Changing a minibinder against a UPAR/Ly6 domain-containing protein

The target was a UPAR/Ly6 domain-containing protein from Anabas testudineus, or possibly one domain of it.

Target sequence: MKTVILALLVLLVVNQSEGLRCRCGGKKICSSPIETCTRLADACGSIIITAGSMPSFSRGCVSSRDCMRMNYPGISSCHSCGFDLCN

Starting binder sequence: GPEAEKKLENAFVKHLKNEEQMLPFLKIAAFLKGDPKEKVMFVRQLRKAYKKRFGKKLTKKILRKYYKKLRDENGIVFSEKFIEEVFKND

Co-folded model of the target and the binder:
């Protein structure tokens, strides 16, 4: 009884983690305007990089940890959010 | 333009506290895959800042060592053609 209930709870959690969906675009190479994130990418990101006369914009699946480490004034900024298509 | 490039170089110099800080900046360059010219320019300014900050050239050999770490730790790959473009006109 308890083992079956635990297994069902694990299956429910696994099924709900089908992968975050994020908008993909800008200067990023995208196979489609919406990408499904791998397990390593827990957030949708919006990234601005100083790369020429105009800022480079891109968006897509990111690690929230990596995004927090991409904020360098004059070089780059990253904002992330944790629900489907929030970028 | 040349003013925007100098501003980027100066920003890199401000943030390059040590050689390990090269890895996050090269990781950021990987997000510019959709525009190879912007990626080359970004890394060229990083090269200039490296020399200014550490007093030595960022050679192809040194750059490949950083890229090996990025490949091994993050799955990020930079082509040899990209490396050649970064060092073009040296």

All structures and all gains or losses in binding described here were predicted by computation, and none was checked by experiment.

The first trial was Leu8Tyr + Gly34Asp. Leu8, in the binder's first helix, rested against target Thr50 and Ile75, while binder Gly34, in a loop, shared a backbone hydrogen bond with target Lys27. The pair was evaluated for its effect on binding, and the prediction was strongly unfavorable. No reliable bound structure emerged. A bulkier ring and the loss of a flexible glycine could each have disturbed the fit, but their effects could not be separated. The starting design remained the incumbent, meaning the best design so far.

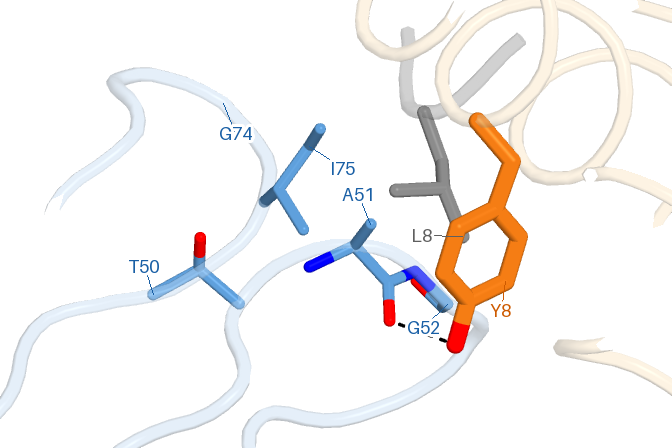
Leu8Tyr near target Thr50, Ala51 and Ile75, with the old side chain in gray, the new one in orange and the target's residues in blue. Each close-up shows one of several predicted models, with close polar atoms joined by dashes; a bond that most other predictions lack is treated as absent in the text.

Next came Gly1Glu + Phe12Asn. Gly1, at the binder's tip, only grazed target Ser53, whereas Phe12 in its first helix lay against target Ile75. Relative to the incumbent, predicted binding deteriorated sharply, and the binder could not be placed with any certainty. I suspect the exchange of an aromatic ring for a small polar amide beside isoleucine, though neither change was tested alone.

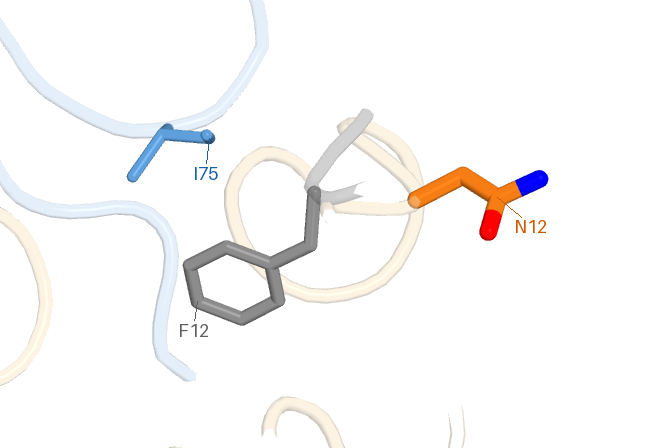
Phe12Asn beside target Ile75, with the variant superimposed on the earlier design's pose.

Leu32Lys + Phe42Tyr altered two binder residues that met target Ile49. Leu32, in the second helix, also touched target Ala51, and Phe42, in the third, also touched target Ile75. When this was tried, modelled binding dropped steeply, leaving no trustworthy complex. Both changes brought polar groups to a greasy surface, where they would probably have shed water without finding a partner.

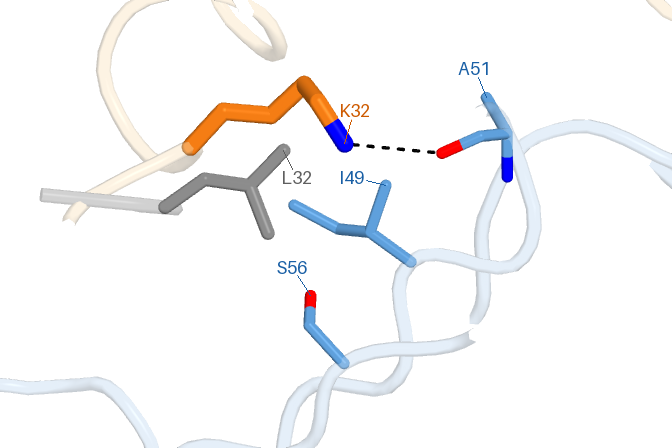
Leu32Lys with target Ile49, Ala51 and Ser56.

His15Met replaced a histidine in the binder's first helix that contacted target Tyr72 and Ile75 and hydrogen-bonded to the backbone of target Pro73. The bottom line was much poorer predicted binding. There was no dependable structure to inspect, but a methionine side chain cannot donate that hydrogen bond and has no flat ring, so hydrophobic bulk alone was apparently not enough.

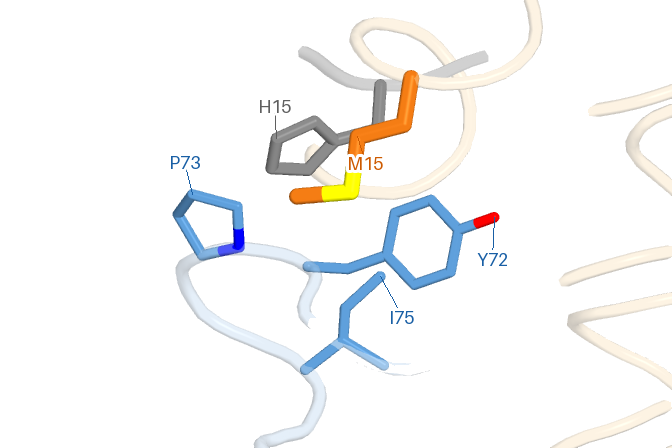
His15Met with target Tyr72, Pro73 and Ile75.

Leu8Glu returned to the binder leucine that lay on target Thr50 and Ile75. The way I read the prediction, this was a loss for binding. The glutamate touched target Ala51 and hydrogen-bonded to the backbone of target Gly52 instead, while binder Phe12 gained a contact with target Ala51 and binder Met41 lost one. The new hydrogen bond probably did not repay the loss of leucine's nonpolar packing.

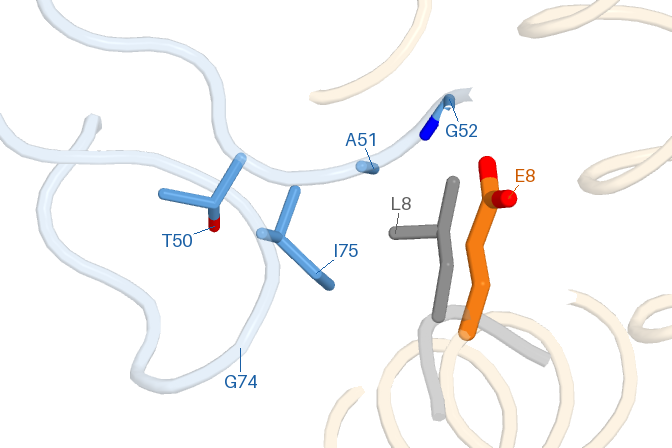
Leu8Glu among target Thr50, Ala51, Gly52 and Ile75.

Lys33Gln changed a residue in the loop after the binder's second helix, where lysine leaned on target Ile29. On evaluation, the computed call for binding was favorable, and the variant became the incumbent. Glutamine kept that contact. Nearby, binder Ile28 reached target Ile47, and binder Phe31 gained a contact with target Ser58 and a backbone hydrogen bond with target Lys28. Removing a positive charge near the target's Lys27 and Lys28 may have let this stretch settle closer.

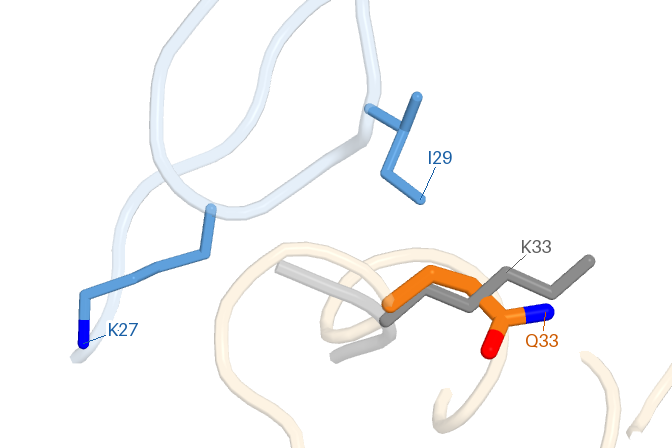
Lys33Gln beside target Lys27 and Ile29.

His15Asp + Gly34Asp revisited two binder positions: the histidine that engaged target Tyr72, Pro73 and Ile75, and the glycine bonded to the backbone of target Lys27. Against the new incumbent, predicted binding deteriorated greatly. Of the histidine's partners, Asp15 retained only Tyr72. Asp34 kept the backbone bond and lay against target Lys27 and Ile29, but binder Phe31 lost its bond to target Lys28. The histidine's loss was a plausible cause, given His15Met, although Gly34Asp may have contributed.

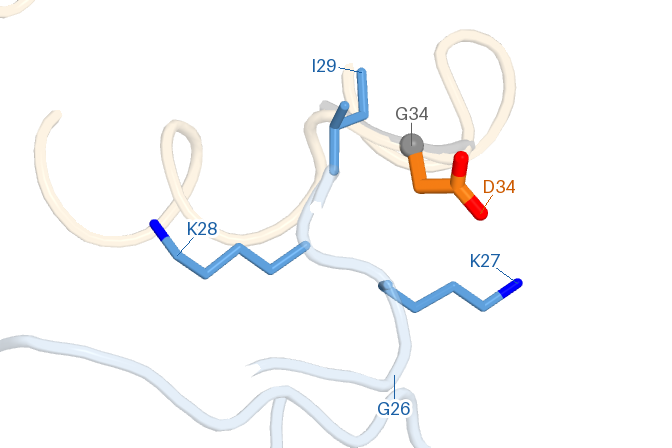
Gly34Asp alongside target Gly26, Lys27, Lys28 and Ile29.

In Ala4Ser + Glu38Ile, the alanine in the binder's first helix had only brushed target Gly52 and Ser53. The glutamate in its third helix had formed a salt bridge with target Lys27 and a hydrogen bond with target Ser56. With the pair in place, modelled binding rose, and both changes were carried forward. Binder Ser4 settled against target Gly52 and binder Pro24 met target Tyr72, while binder Phe42 lost touch with target Ala51. The new isoleucine hardly reached target Lys27, Ala51 and Ser56, so its contacts did not explain the gain.

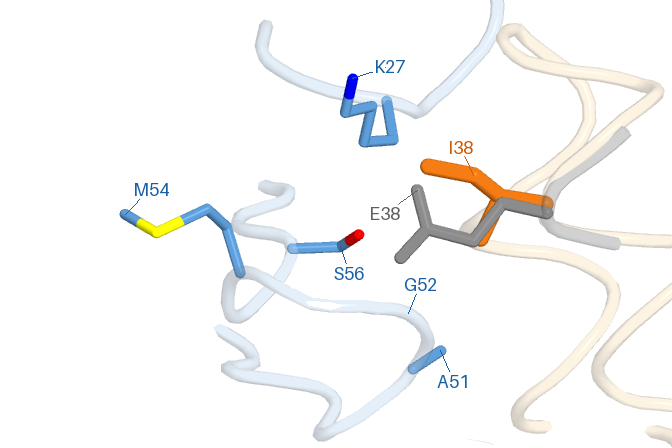
Glu38Ile near target Lys27, Ala51 and Ser56.

Ile38Glu then reversed that lightly engaged isoleucine while keeping binder Ser4. The upshot was poorer predicted binding, so the isoleucine stayed. The restored glutamate touched target Ala51 without recovering its salt bridge, and binder Pro24 came away from target Tyr72. This comparison isolated a benefit from isoleucine, while leaving the serine's role open. Perhaps a partly buried charge cost more here than it returned.

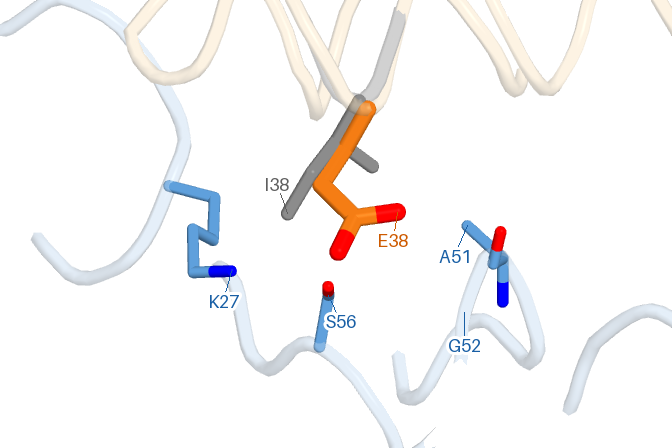
Ile38Glu near target Lys27, Ala51, Gly52 and Ser56.

Phe42Met removed the ring in the binder's third helix that spanned target Ile49 and Ile75. As I saw it, the computed result was a loss for binding. Methionine reached only Ile49, and the contact between binder Pro24 and target Tyr72 disappeared. A slim, flexible chain seemed unable to cover both isoleucines as the broad ring had.

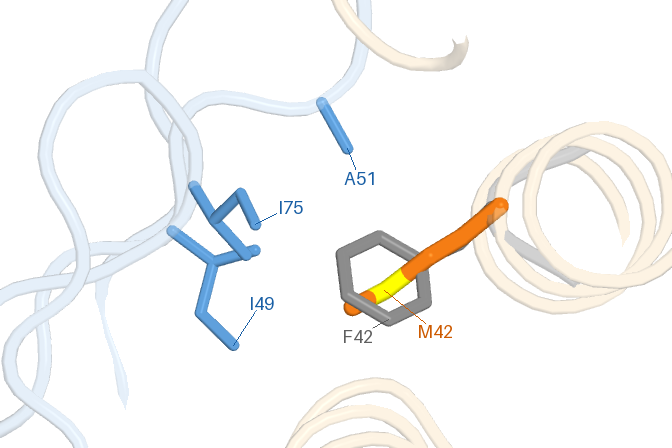
Phe42Met with target Ile49, Ala51 and Ile75.

Pro24Asp changed the proline in the binder's second helix that sat against target Tyr72. Its effect on binding was assessed, and the prediction was favorable, making this the incumbent. The aspartate contacted target Arg69 and Tyr72, forming a salt bridge with the first and a hydrogen bond with the second. Binder Glu20 also paired with that arginine. Binder His15 and Phe31 gained packing against target Pro73 and Lys28, respectively, although binder Ile28 left target Tyr72. Matching the arginine's charge was the likely benefit, and replacing proline may also have eased the helix.

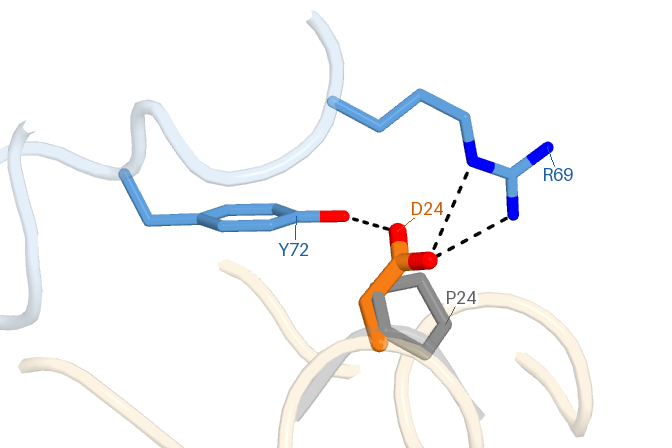
Pro24Asp facing target Arg69 and Tyr72.

Phe12Trp enlarged the ring in the binder's first helix that rested on target Ile75. Relative to the incumbent, predicted binding persisted about unchanged, and phenylalanine was retained. Tryptophan held the same contact. Binder Leu8 picked up target Thr50 and Gly52, and binder His15 picked up target Ile75, but binder Ser4, Glu20 and Gln21 lost interactions with target Gly52, Arg69 and Tyr72, respectively. The larger ring apparently fitted, with gains and losses roughly cancelling.

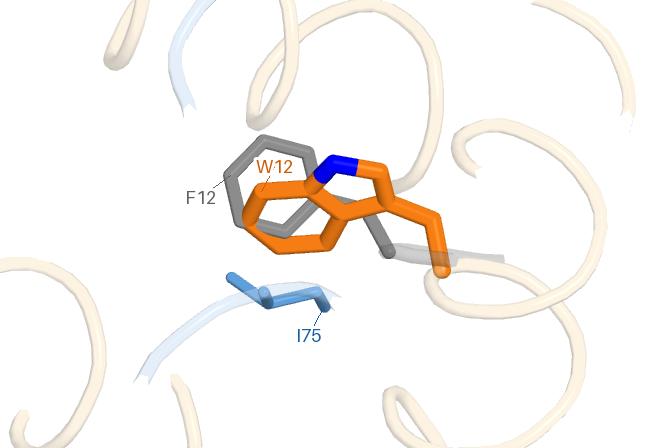
Phe12Trp beside target Ile75.

Lys27Gln concerned the binder's own Lys27, in the second helix, which lay against target Asp66 and Met70 and formed a salt bridge with the aspartate. When it was tried, binding dropped, according to the model. Glutamine touched both residues but offered a hydrogen bond in place of the bridge, and binder Asn74 also bonded to target Asp66. Binder Glu20 lost its bridge to target Arg69, and binder Phe31 and Leu32 lost packing against target Lys28 and Lys27, respectively. Neutral hydrogen bonds seemed a poor substitute for the charge pair.

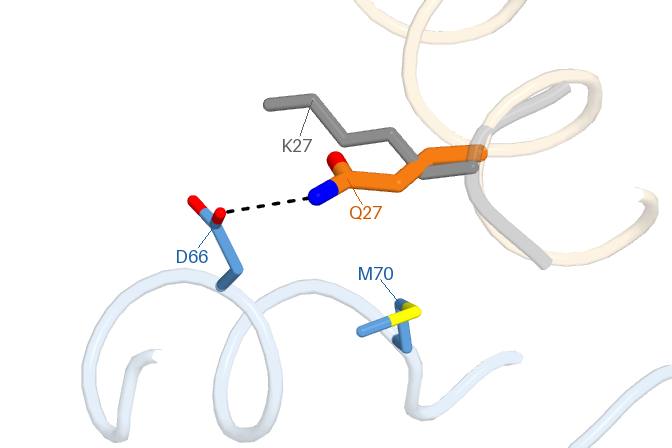
Binder change Lys27Gln with target Asp66 and Met70.

Lys27Arg put a different positive side chain in place of the same binder lysine facing target Asp66 and Met70. The bottom line was that predicted binding was essentially unaffected, and lysine stayed. Arginine preserved the salt bridge, and binder Asn74 again bonded to target Asp66. However, the new side chain left target Met70 and approached the like charges of target Arg65 and Arg69. Together with the glutamine trial, this suggested that positive charge mattered most here.

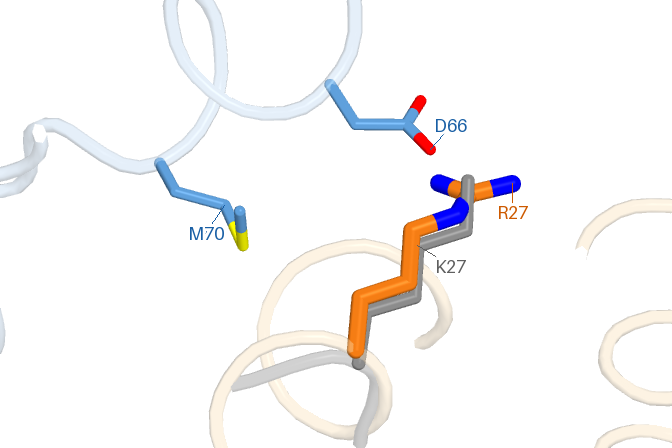
Binder change Lys27Arg with target Asp66 and Met70.

Phe31Glu + Leu32Ile altered the end of the binder's second helix. The phenylalanine touched target Lys28, Ile47, Ser58, Val62 and Met70, with its backbone bonded to that lysine and serine, and the leucine touched target Lys27 and Ile49. I read the prediction as a loss for binding. Glutamate retained only target Ile47 and Met70, and isoleucine only target Ile49. Binder Gln33 gained contacts, binder Ile28 traded target Ile47 for Tyr72, and binder Lys27 lost packing. Putting a charge where the ring had been was the likelier problem, but the trial did not isolate it.

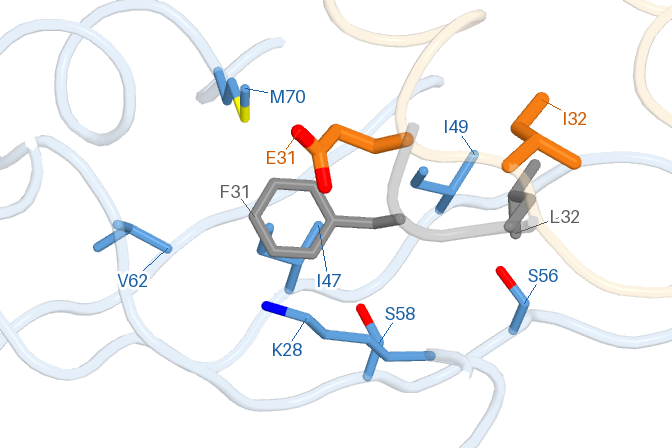
Phe31Glu + Leu32Ile among target Lys28, Ile47, Ile49, Ser58, Val62 and Met70.

Ile28Glu changed a residue in the binder's second helix that nestled among target Ile47, Ile49, Met70 and Ser76. Once it was evaluated, the computed call for binding was heavily unfavorable. No convincing bound arrangement was found, most likely because this largely hydrophobic patch could not compensate for a buried carboxylate.

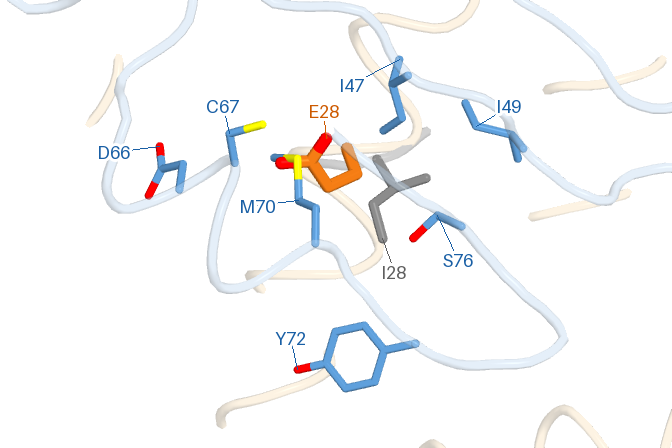
Ile28Glu, overlaid on the earlier design's pose, with target Ile47, Ile49, Met70 and Ser76.

Asn74Asp lay in the binder's fourth helix, where asparagine made only glancing contact with target Leu40 and Asp66. Compared with the incumbent, predicted binding stayed about level, and the change was not kept. The new aspartate sat near the like charge of target Asp66, but at the rim of the interface, water probably softened the repulsion.

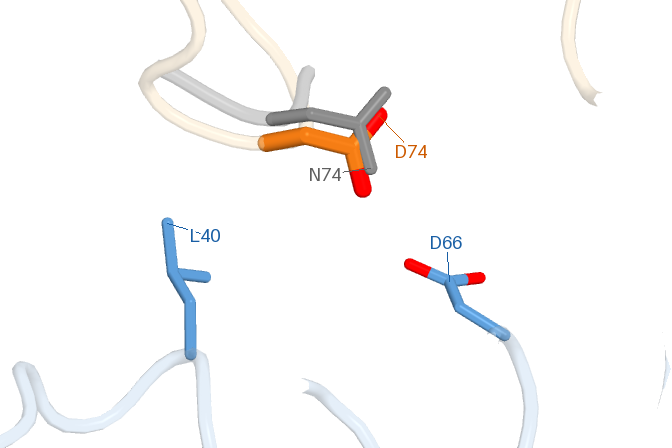
Asn74Asp near target Leu40 and Asp66.

Leu32Tyr replaced the leucine in the binder's second helix that touched target Lys27 and Ile49. With tyrosine there, modelled binding fell. The new residue kept both partners, added target Ser56 and Phe57, and made hydrogen bonds to the backbone of target Ile47, Ile49 and Ser56. Binder Phe31 gained target Gly60 but lost target Met70, binder Ile28 lost target Ile49, and binder Ser4 lost target Gly52. The larger ring appeared to win its own contacts at the expense of its neighbors' hydrophobic packing.

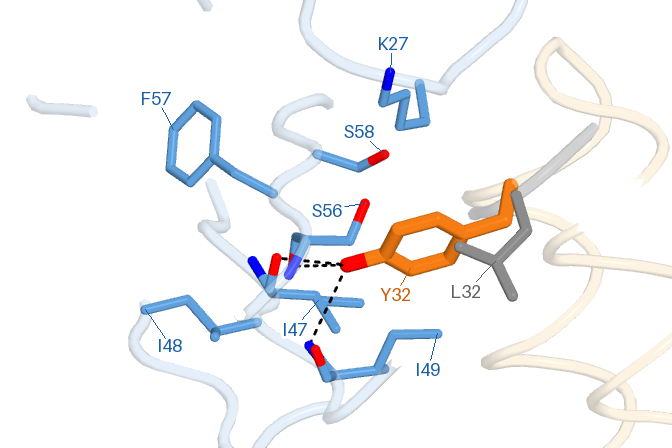
Leu32Tyr among target Lys27, Ile47, Ile49, Ser56, Phe57 and Ser58.

The best design overall carried Ala4Ser + Pro24Asp + Lys33Gln + Glu38Ile. It was predicted to bind far better than the start, with a confidently modelled interface.

Final binder sequence: GPESEKKLENAFVKHLKNEEQMLDFLKIAAFLQGDPKIKVMFVRQLRKAYKKRFGKKLTKKILRKYYKKLRDENGIVFSEKFIEEVFKND

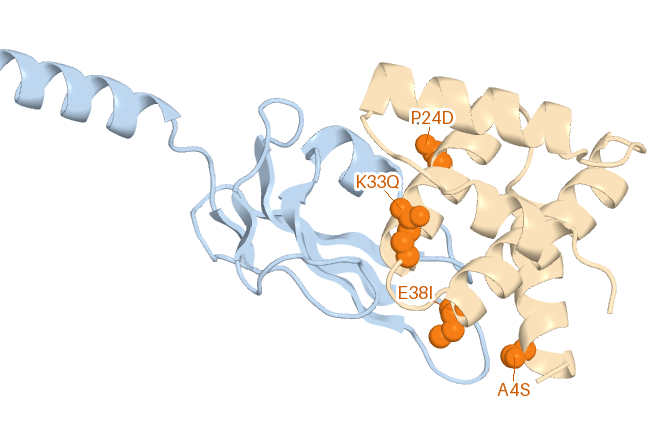
The whole final complex, with the target in pale blue, the binder in pale orange and the side chains that differ from the start as orange spheres.

Taken together, the predictions favored a binder that covered target Ile47, Ile49, Met70 and Ile75 with well-fitted nonpolar side chains. On the binder, that meant Ile28, Phe31, Leu32, Phe42 and an aromatic ring at position 12, with leucine preferred to glutamate at position 8. They also favored binder His15, which combined ring packing against target Tyr72 with a hydrogen bond to the backbone of target Pro73.

Around that core, the predictions favored aspartate at binder position 24 facing target Arg69, and lysine or arginine at binder position 27 facing target Asp66. Near the target loop from Lys27 to Ile29, they preferred uncharged Gln33 and Ile38 on the binder. Binder Gly34 was the safer choice, although it was never changed alone. What they disfavored was charge in the hydrophobic core, loss of the histidine or of the positive partner for target Asp66, and extra bulk at binder position 32, even when it brought more contacts of its own.